# Nanobody mutations against a Haemonchus placei SCP domain-containing protein

Target, the SCP domain-containing protein: MYTNDLVWSDEWAKKALDWAKSPEYSENVDPDLVVAGRRLIDNASDKPVWKKILDVLEDQFDEAEAELESLPPGTVYGCSGYMGTRNTKDDYVTAVCLYEKQ

Starting nanobody, numbered sequentially along the chain: QVQLQESGGGLVQAGGSLRLSCAASGGISSRYGMGWFRQAPGKEREFVAASVWIIHSTYYADSVRGRFTISRDNAKNTVYLEMNSLKPEDTAVYYCAARRIGDVDDARPDEDSFWGQGTQVTVSS

Structure prediction before any mutation:
């Protein structure tokens, strides 16, 4: 899937952020495709948050290649990432892309 | 078979500006970002800026943040680096590269990366 076929949407990026922050948000949206992943934070890693988000997305794009290639040109989409930094050992990096066919 | 071609380097006075361009021939997978690296004499190649267009995001090394701007023309598979407030320490050969998005700031060449020939930027004091 090449990005030239897809249309970035700030609105869908905000939805993706809301989804990444709260799994319950998925009940409020109906995207045609969800590409999302979540990875435990390695406390020994000093990798920047943005790199951790890209690592998750690379894996998820690899896994969703067939679905992504089937999206029609003009599909709108947005992506976001979120790192939960709560006071527990369950900190996660979540990355979400949401797609809507036109 | 991706080929990258840089242009726009040159000699400029401190405080001045330059715009570099990097055109990619052939298709670039959505799993790649495009960006800029630089290497000053006697130093290791270092990351400058990257554009990961599939997630509509840009990234900068701390040393250039606020002075350099990367942008992309999606229709032309071309990235630009607008360099403002240039300093003598910005003097280097600037390389365009296409990197897997998981390695977008990694200056070490590998079999999954594509690199341009480099363009010299010299900032005189």
């Amino acid at each position: 899937m090449y990005t030239n076929d897809l249309v970035w949407s700030d609105e869908w990026a905000k939805k993706a952020l809301d989804w990444a922050k709260s799994p319950e948000y998925s009940e409020n949206v109906d995207p045609d495709l969800v590409v999302a992943g979540r990875r435990l934070i390695d406390n020994a890693s000093d990798k920047p948050v943005w790199k951790k988000i890209l690592d998750v997305l690379e894996d998820q794009f690899d896994e969703a290649e067939a679905e992504l290639e089937s999206l029609p040109p003009g599909t709108v989409y947005g992506c976001s990432g979120y790192m939960g930094t709560r006071n527990t050992k369950d900190d996660y990096v979540t990355a979400v892309c949401l797609y809507e066919k036109q | 078979q991706v080929q990258l071609q840089e242009s726009g380097g040159g000699l400029v006075q401190a405080g001045g500006s330059l715009r570099l361009s990097c055109a990619a021939s052939g298709g670039i997978s959505s799993r790649y970002g495009m960006g800029w690296f630089r290497q000053a004499p006697g130093k290791e190649r270092e990351f400058v800026a990257a554009s990961v267009w599939i997630i509509h995001s840009t990234y900068y090394a701390d040393s250039v943040r606020g002075r350099f701007t990367i942008s992309r023309d999606n229709a032309k598979n071309t990235v630009y680096l607008e360099m403002n407030s240039l300093k003598p320490e910005d003097t280097a050969v600037y390389y365009c590269a296409a990197r897997r998005i998981g390695d977008v700031d990694d200056a070490r060449p590998d079999e999954d990366s594509f690199w341009g020939q480099g363009t010299q930027v010299t900032v005189s004091s």

All structures and binding outcomes here are predictions from a modelled interface, not measurements.

## Trial 1: D to E at position 105

Does lengthening this CDR3 acid improve the template, the best design so far? The result is a large predicted loss. Binder D105 packs against target W50 and K51, forming a salt bridge with K51, whereas the variant has no reliable pose. Charge is preserved, so side-chain geometry probably matters.

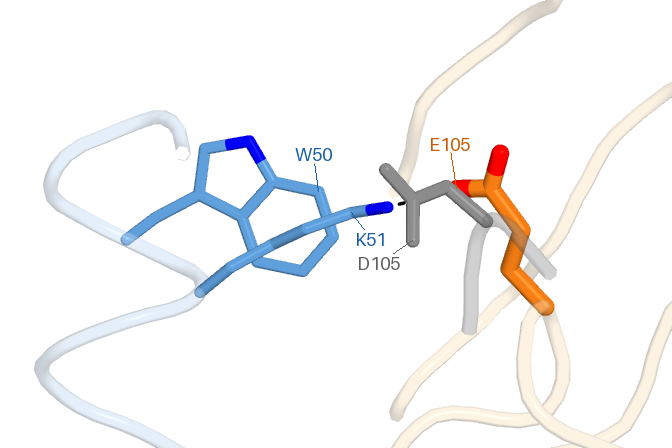
D to E at position 105 near target W50 and K51, with the old side chain gray, the new one orange and target residues blue. The close-ups each come from a single predicted structure, whose polar contacts are dashed; the text follows the consensus of the predictions, so the two can differ.

## Trial 2: I to A at position 54

What does shrinking this CDR2 side chain do? It brings a predicted gain and becomes the template. Binder A54 keeps isoleucine's packing on target F61 and backbone hydrogen bond to Y77. Binder W53 adds a backbone hydrogen bond to target Y77, and binder I101 reaches target L54, suggesting that less bulk lets the loops settle closer.

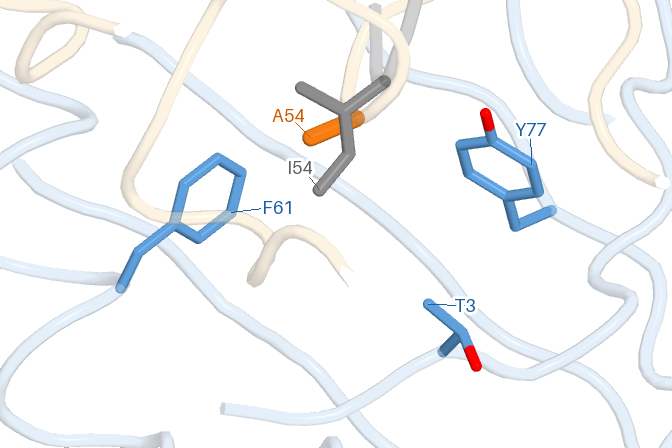
I to A at position 54 near target F61 and Y77.

## Trial 3: I to V at position 55, I to S at position 101

How do these smaller side chains fare? They give a large predicted loss, with no dependable pose. In the template, both isoleucines rest on target L54, L57 and F61. Polar serine plausibly suits this hydrophobic patch poorly, though neither mutation is isolated.

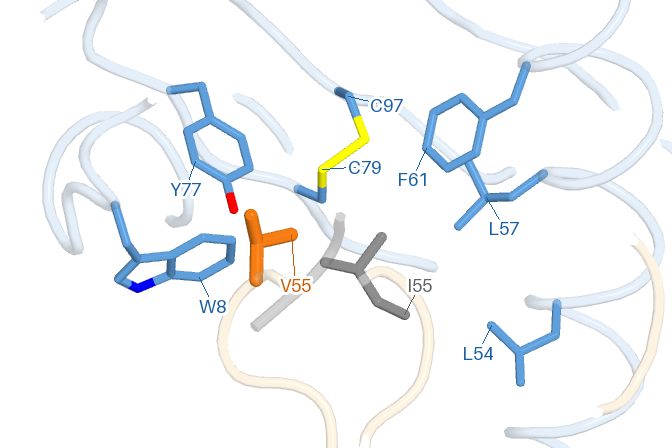
I to V at position 55, overlaid on the template's pose near target L54, L57, F61 and C79.

## Trial 4: Y to N at position 59, V to K at position 104

What happens with polar replacements here? A large predicted loss follows, and placement becomes uncertain. Binder Y59 and V104 both lie against target W50, with Y59 also meeting L54. Either replacement could spoil that nonpolar cover.

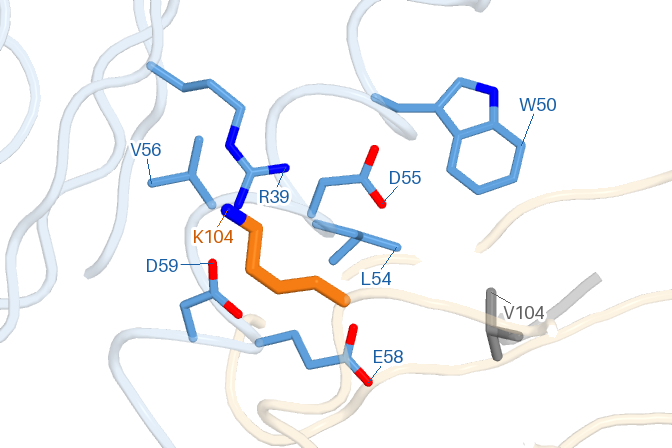
V to K at position 104, overlaid on the template's pose near target W50 and L54.

## Trial 5: S to T at position 29, Y to H at position 59

What about two fairly conservative swaps? The predicted loss is large, with no convincing pose. Binder S29 only grazes target Y2, while Y59 covers target W50 and L54. The smaller, more polar histidine is the likelier cause, but threonine may contribute.

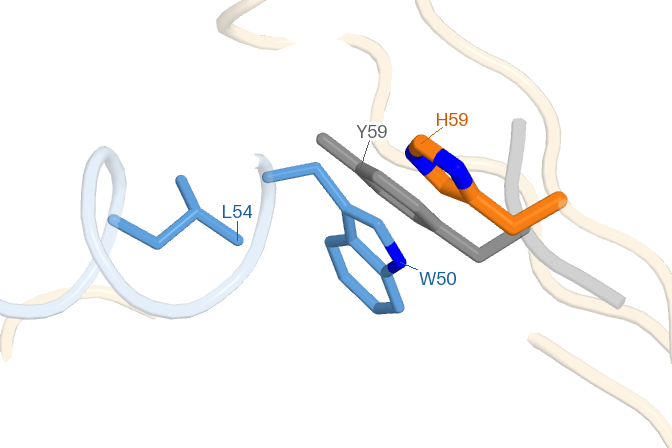
Y to H at position 59 near target W50 and L54.

## Trial 6: R to M at position 31

Can methionine replace this CDR1 arginine? It causes a large predicted loss and leaves the pose unresolved. Binder R31 packs on target F61 and D62 and forms salt bridges with D62 and E65. Methionine cannot pair with those acids, which this template appears to need.

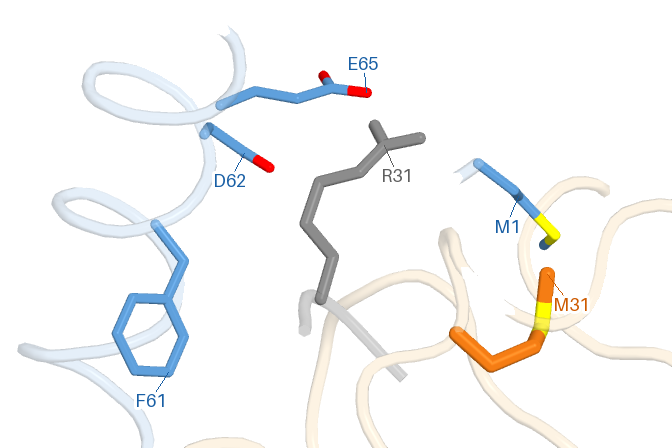
R to M at position 31, overlaid on the template's pose near target F61, D62 and E65.

## Trial 7: R to T at position 31, Y to K at position 59, I to T at position 101, V to S at position 104

How does this polar combination perform? It produces a large predicted loss, without a trustworthy pose. The binder gives up R31's salt bridges and side chains that cover target W50, L54, L57 and F61, so no single cause stands out.

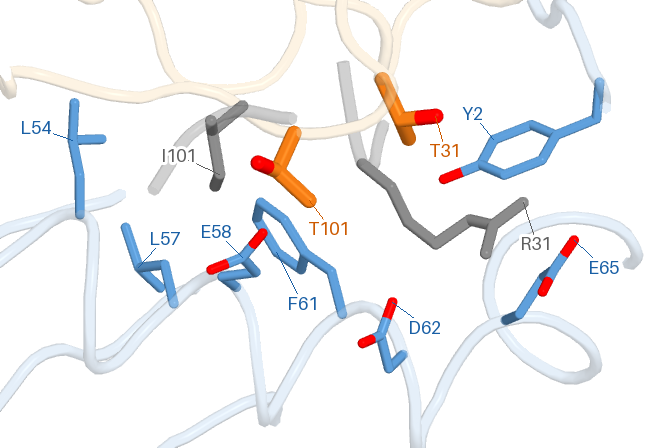
R to T at position 31 and I to T at position 101, overlaid on the template's pose near target L57, F61, D62 and E65.

## Trial 8: S to F at position 30, R to S at position 31

What comes of adding a ring and removing a charge? The pair yields a predicted gain and becomes the template. Binder S30 touches target F61, whereas F30 spreads across Y2, L6, F61 and L68. Binder S31 trades arginine's salt bridges for a hydrogen bond to target D62 and packing on E58. The broader hydrophobic contact may compensate for the missing charge, though the mutations share the credit.

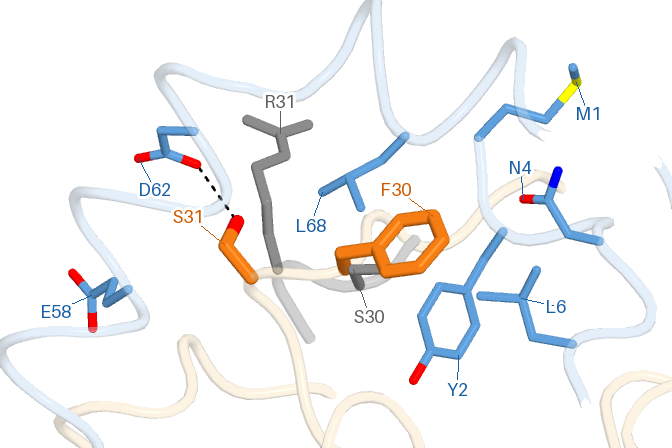
S to F at position 30 and R to S at position 31 near target Y2, L6, D62 and L68.

## Trial 9: S to D at position 29

Does an acid matter here? Predicted binding is essentially unchanged, so the template stays. Binder S29 skims target Y2 and E65, while D29 puts like charge near E65. Binder I55 picks up target L57 and binder N77 meets target M1, but binder S31 leaves target E58. These shifts may cancel out.

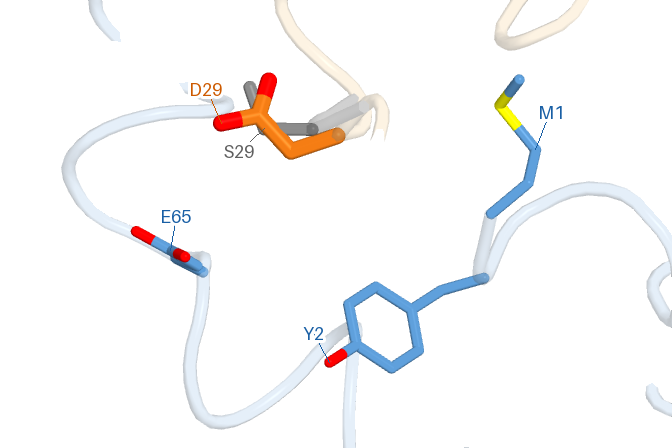
S to D at position 29 near target Y2 and E65.

## Trial 10: I to R at position 28, S to A at position 31, Y to Q at position 59, I to L at position 101

What do these mutations do together? They bring a large predicted loss and no settled pose. Binder I28's packing on target Y2, S31's hydrogen bond to target D62 and Y59's cover of target W50 are all at stake. Leucine keeps position 101 hydrophobic but reshapes it. Their effects cannot be separated.

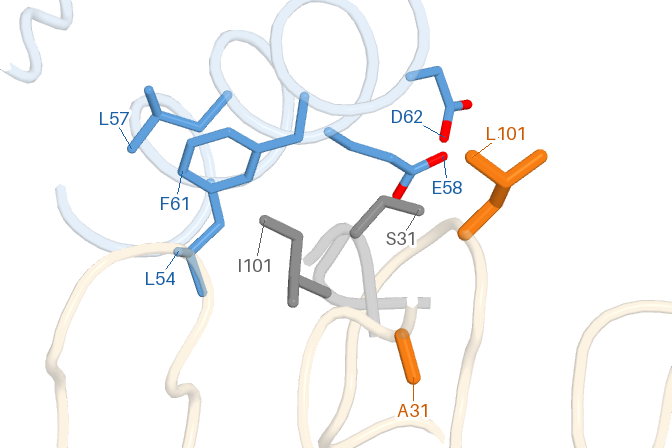
I to L at position 101 and S to A at position 31, overlaid on the template's pose near target L54, L57, F61 and D62.

## Trial 11: S to A at position 29, F to L at position 30, Y to R at position 59, G to T at position 102

How does this set compare? It shows a predicted loss. Binder A29 has no lasting contact, L30 keeps target F61 and L68 but exchanges Y2 and L6 for T3, and R59 keeps target W50 without L54. Binder T102 adds hydrogen bonds and packing around target K51, L54, D55 and E58, while binder I28 and R72 reach target M1. These additions apparently cannot offset the missing aromatic rings.

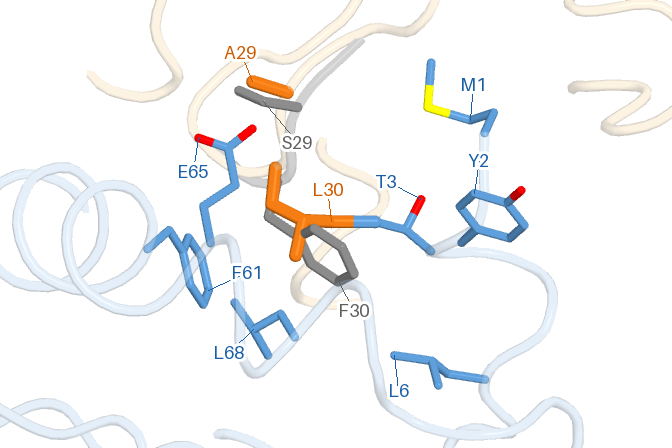
F to L at position 30 and S to A at position 29 near target Y2, L6, F61 and L68.

## Trial 12: I to N at position 28, F to N at position 30, Y to G at position 59, D to Y at position 105

What follows from this redistribution of bulk? The outcome is a predicted loss. Binder N28 leaves target Y2, N30 retains only target L68, G59 loses contact, and I55 slips off target L54. Binder Y105 covers target W50 and L54, while binder D103 takes over the salt bridge to target K51. That may preserve the pose, but the thinner packing elsewhere probably costs more.

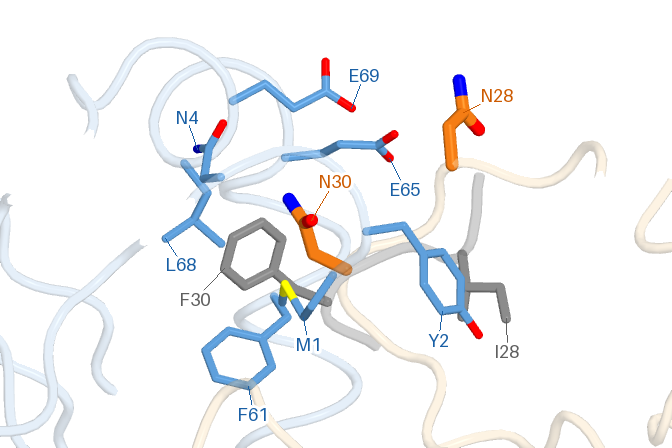
F to N at position 30 and I to N at position 28 near target Y2, F61, E65 and L68.

## Trial 13: G to K at position 27, W to D at position 53, I to V at position 55, R to E at position 108

What is the effect of changing charges and trimming CDR2? A predicted gain makes this the template. Unlike glycine, binder K27 reaches target E69, packing there and forming a salt bridge. Binder D53 keeps tryptophan's contacts with target Y2 and Y77, V55 still meets target L54, F61 and C79, and position 108 stays off the interface.

The new salt bridge is a plausible cause, though it is not isolated. Valine's acceptance here also points toward serine 101 as the problem in trial 3.

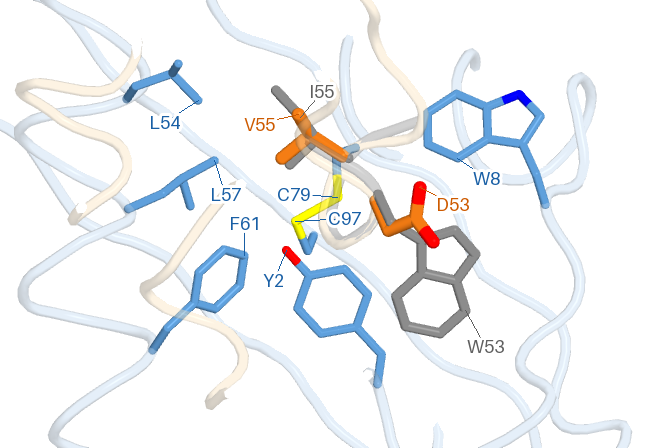
I to V at position 55 and W to D at position 53 near target Y2, L54, F61 and C79.

## Trial 14: H to G at position 56

What does removing this ring do? It leads to a large predicted loss. Binder H56 packs against target W8, whereas G56 only brushes W8 and Y77, although binder V55 gains target L57. The ring contact seems important, and glycine may also loosen CDR2.

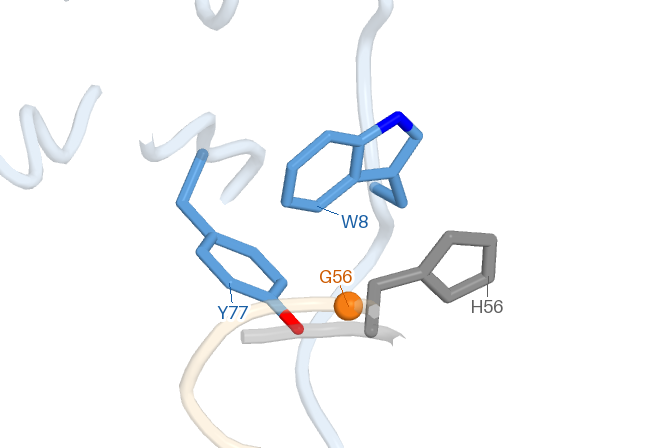
H to G at position 56 near target W8 and Y77.

## Trial 15: A to I at position 54

How does isoleucine fare in this newer setting? Restoring it gives a predicted loss. Binder A54 rests on target F61, while I54 adds packing and backbone hydrogen bonds with target Y2 and Y77. These extra contacts do not explain the result, but trial 2 also favors alanine, perhaps because the larger side chain strains the fit.

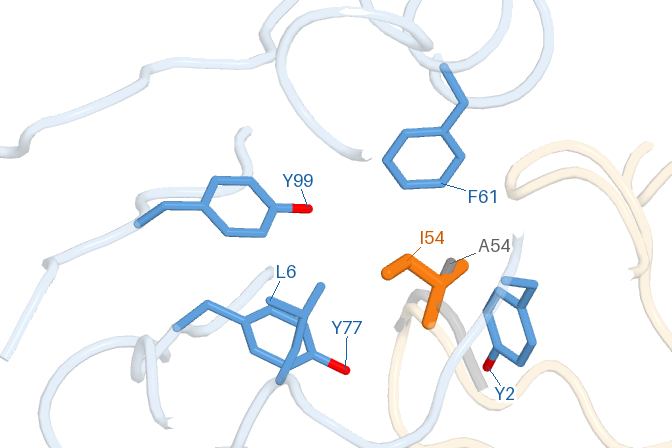
A to I at position 54 near target Y2, F61 and Y77.

## Trial 16: S to R at position 31, A to I at position 54

What if both starting residues return? There is a large predicted loss. Binder R31 swaps serine's contacts for packing on target F61 and a salt bridge to D62. Binder I54 adds target Y77, and binder G102 bonds to target K51. However, binder V55 loses target F61 and C79, and binder I101 loses target L54. The loss exceeds that of isoleucine alone, suggesting that arginine adds crowding around F61.

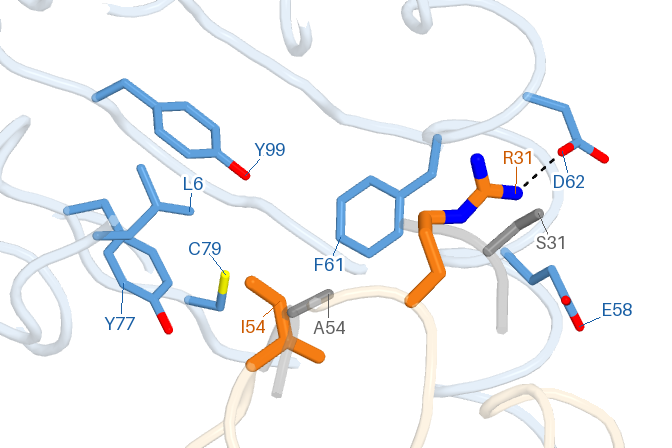
A to I at position 54 and S to R at position 31 near target F61, D62, Y77 and C79.

## The final design and what the target wants

The best design comes from trial 13 and carries forward the mutations of trials 2 and 8. Its modelled interface is confident, with a large predicted gain over the start.

Final nanobody: QVQLQESGGGLVQAGGSLRLSCAASGKISFSYGMGWFRQAPGKEREFVAASVDAVHSTYYADSVRGRFTISRDNAKNTVYLEMNSLKPEDTAVYYCAARRIGDVDDAEPDEDSFWGQGTQVTVSS

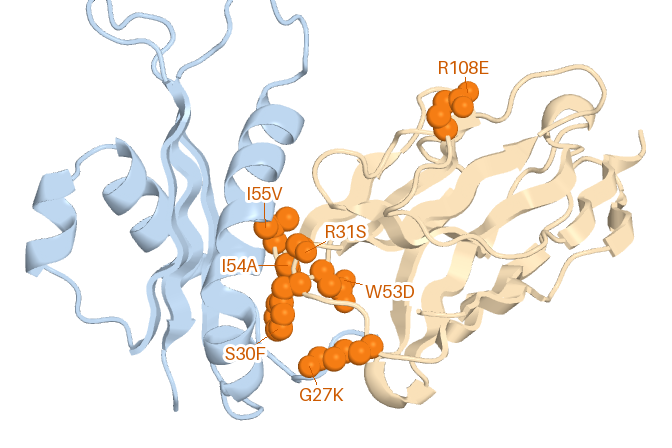
The final complex, with the target pale blue, the binder pale orange and side chains that differ from the start as orange spheres.

The predictions favor hydrophobic cover of the target's helical surface: binder F30 on target L6, F61 and L68, binder V55 and I101 around target L54 and F61, and binder Y59 and V104 on target W50. Every variant replacing Y59 fares worse, though always alongside other mutations. Single mutations give firmer support to a small alanine at binder position 54 and to the H56 ring against target W8.

Around this core, the predictions favor complementary polar groups: binder K27 with target E69, binder S31 with target D62, binder R100 (never varied) with target E58 and D62, and binder D105 with target K51. They disfavor glutamate at binder position 105, methionine at 31, glycine at 56, extra bulk at 54, and combinations that make the hydrophobic contacts polar.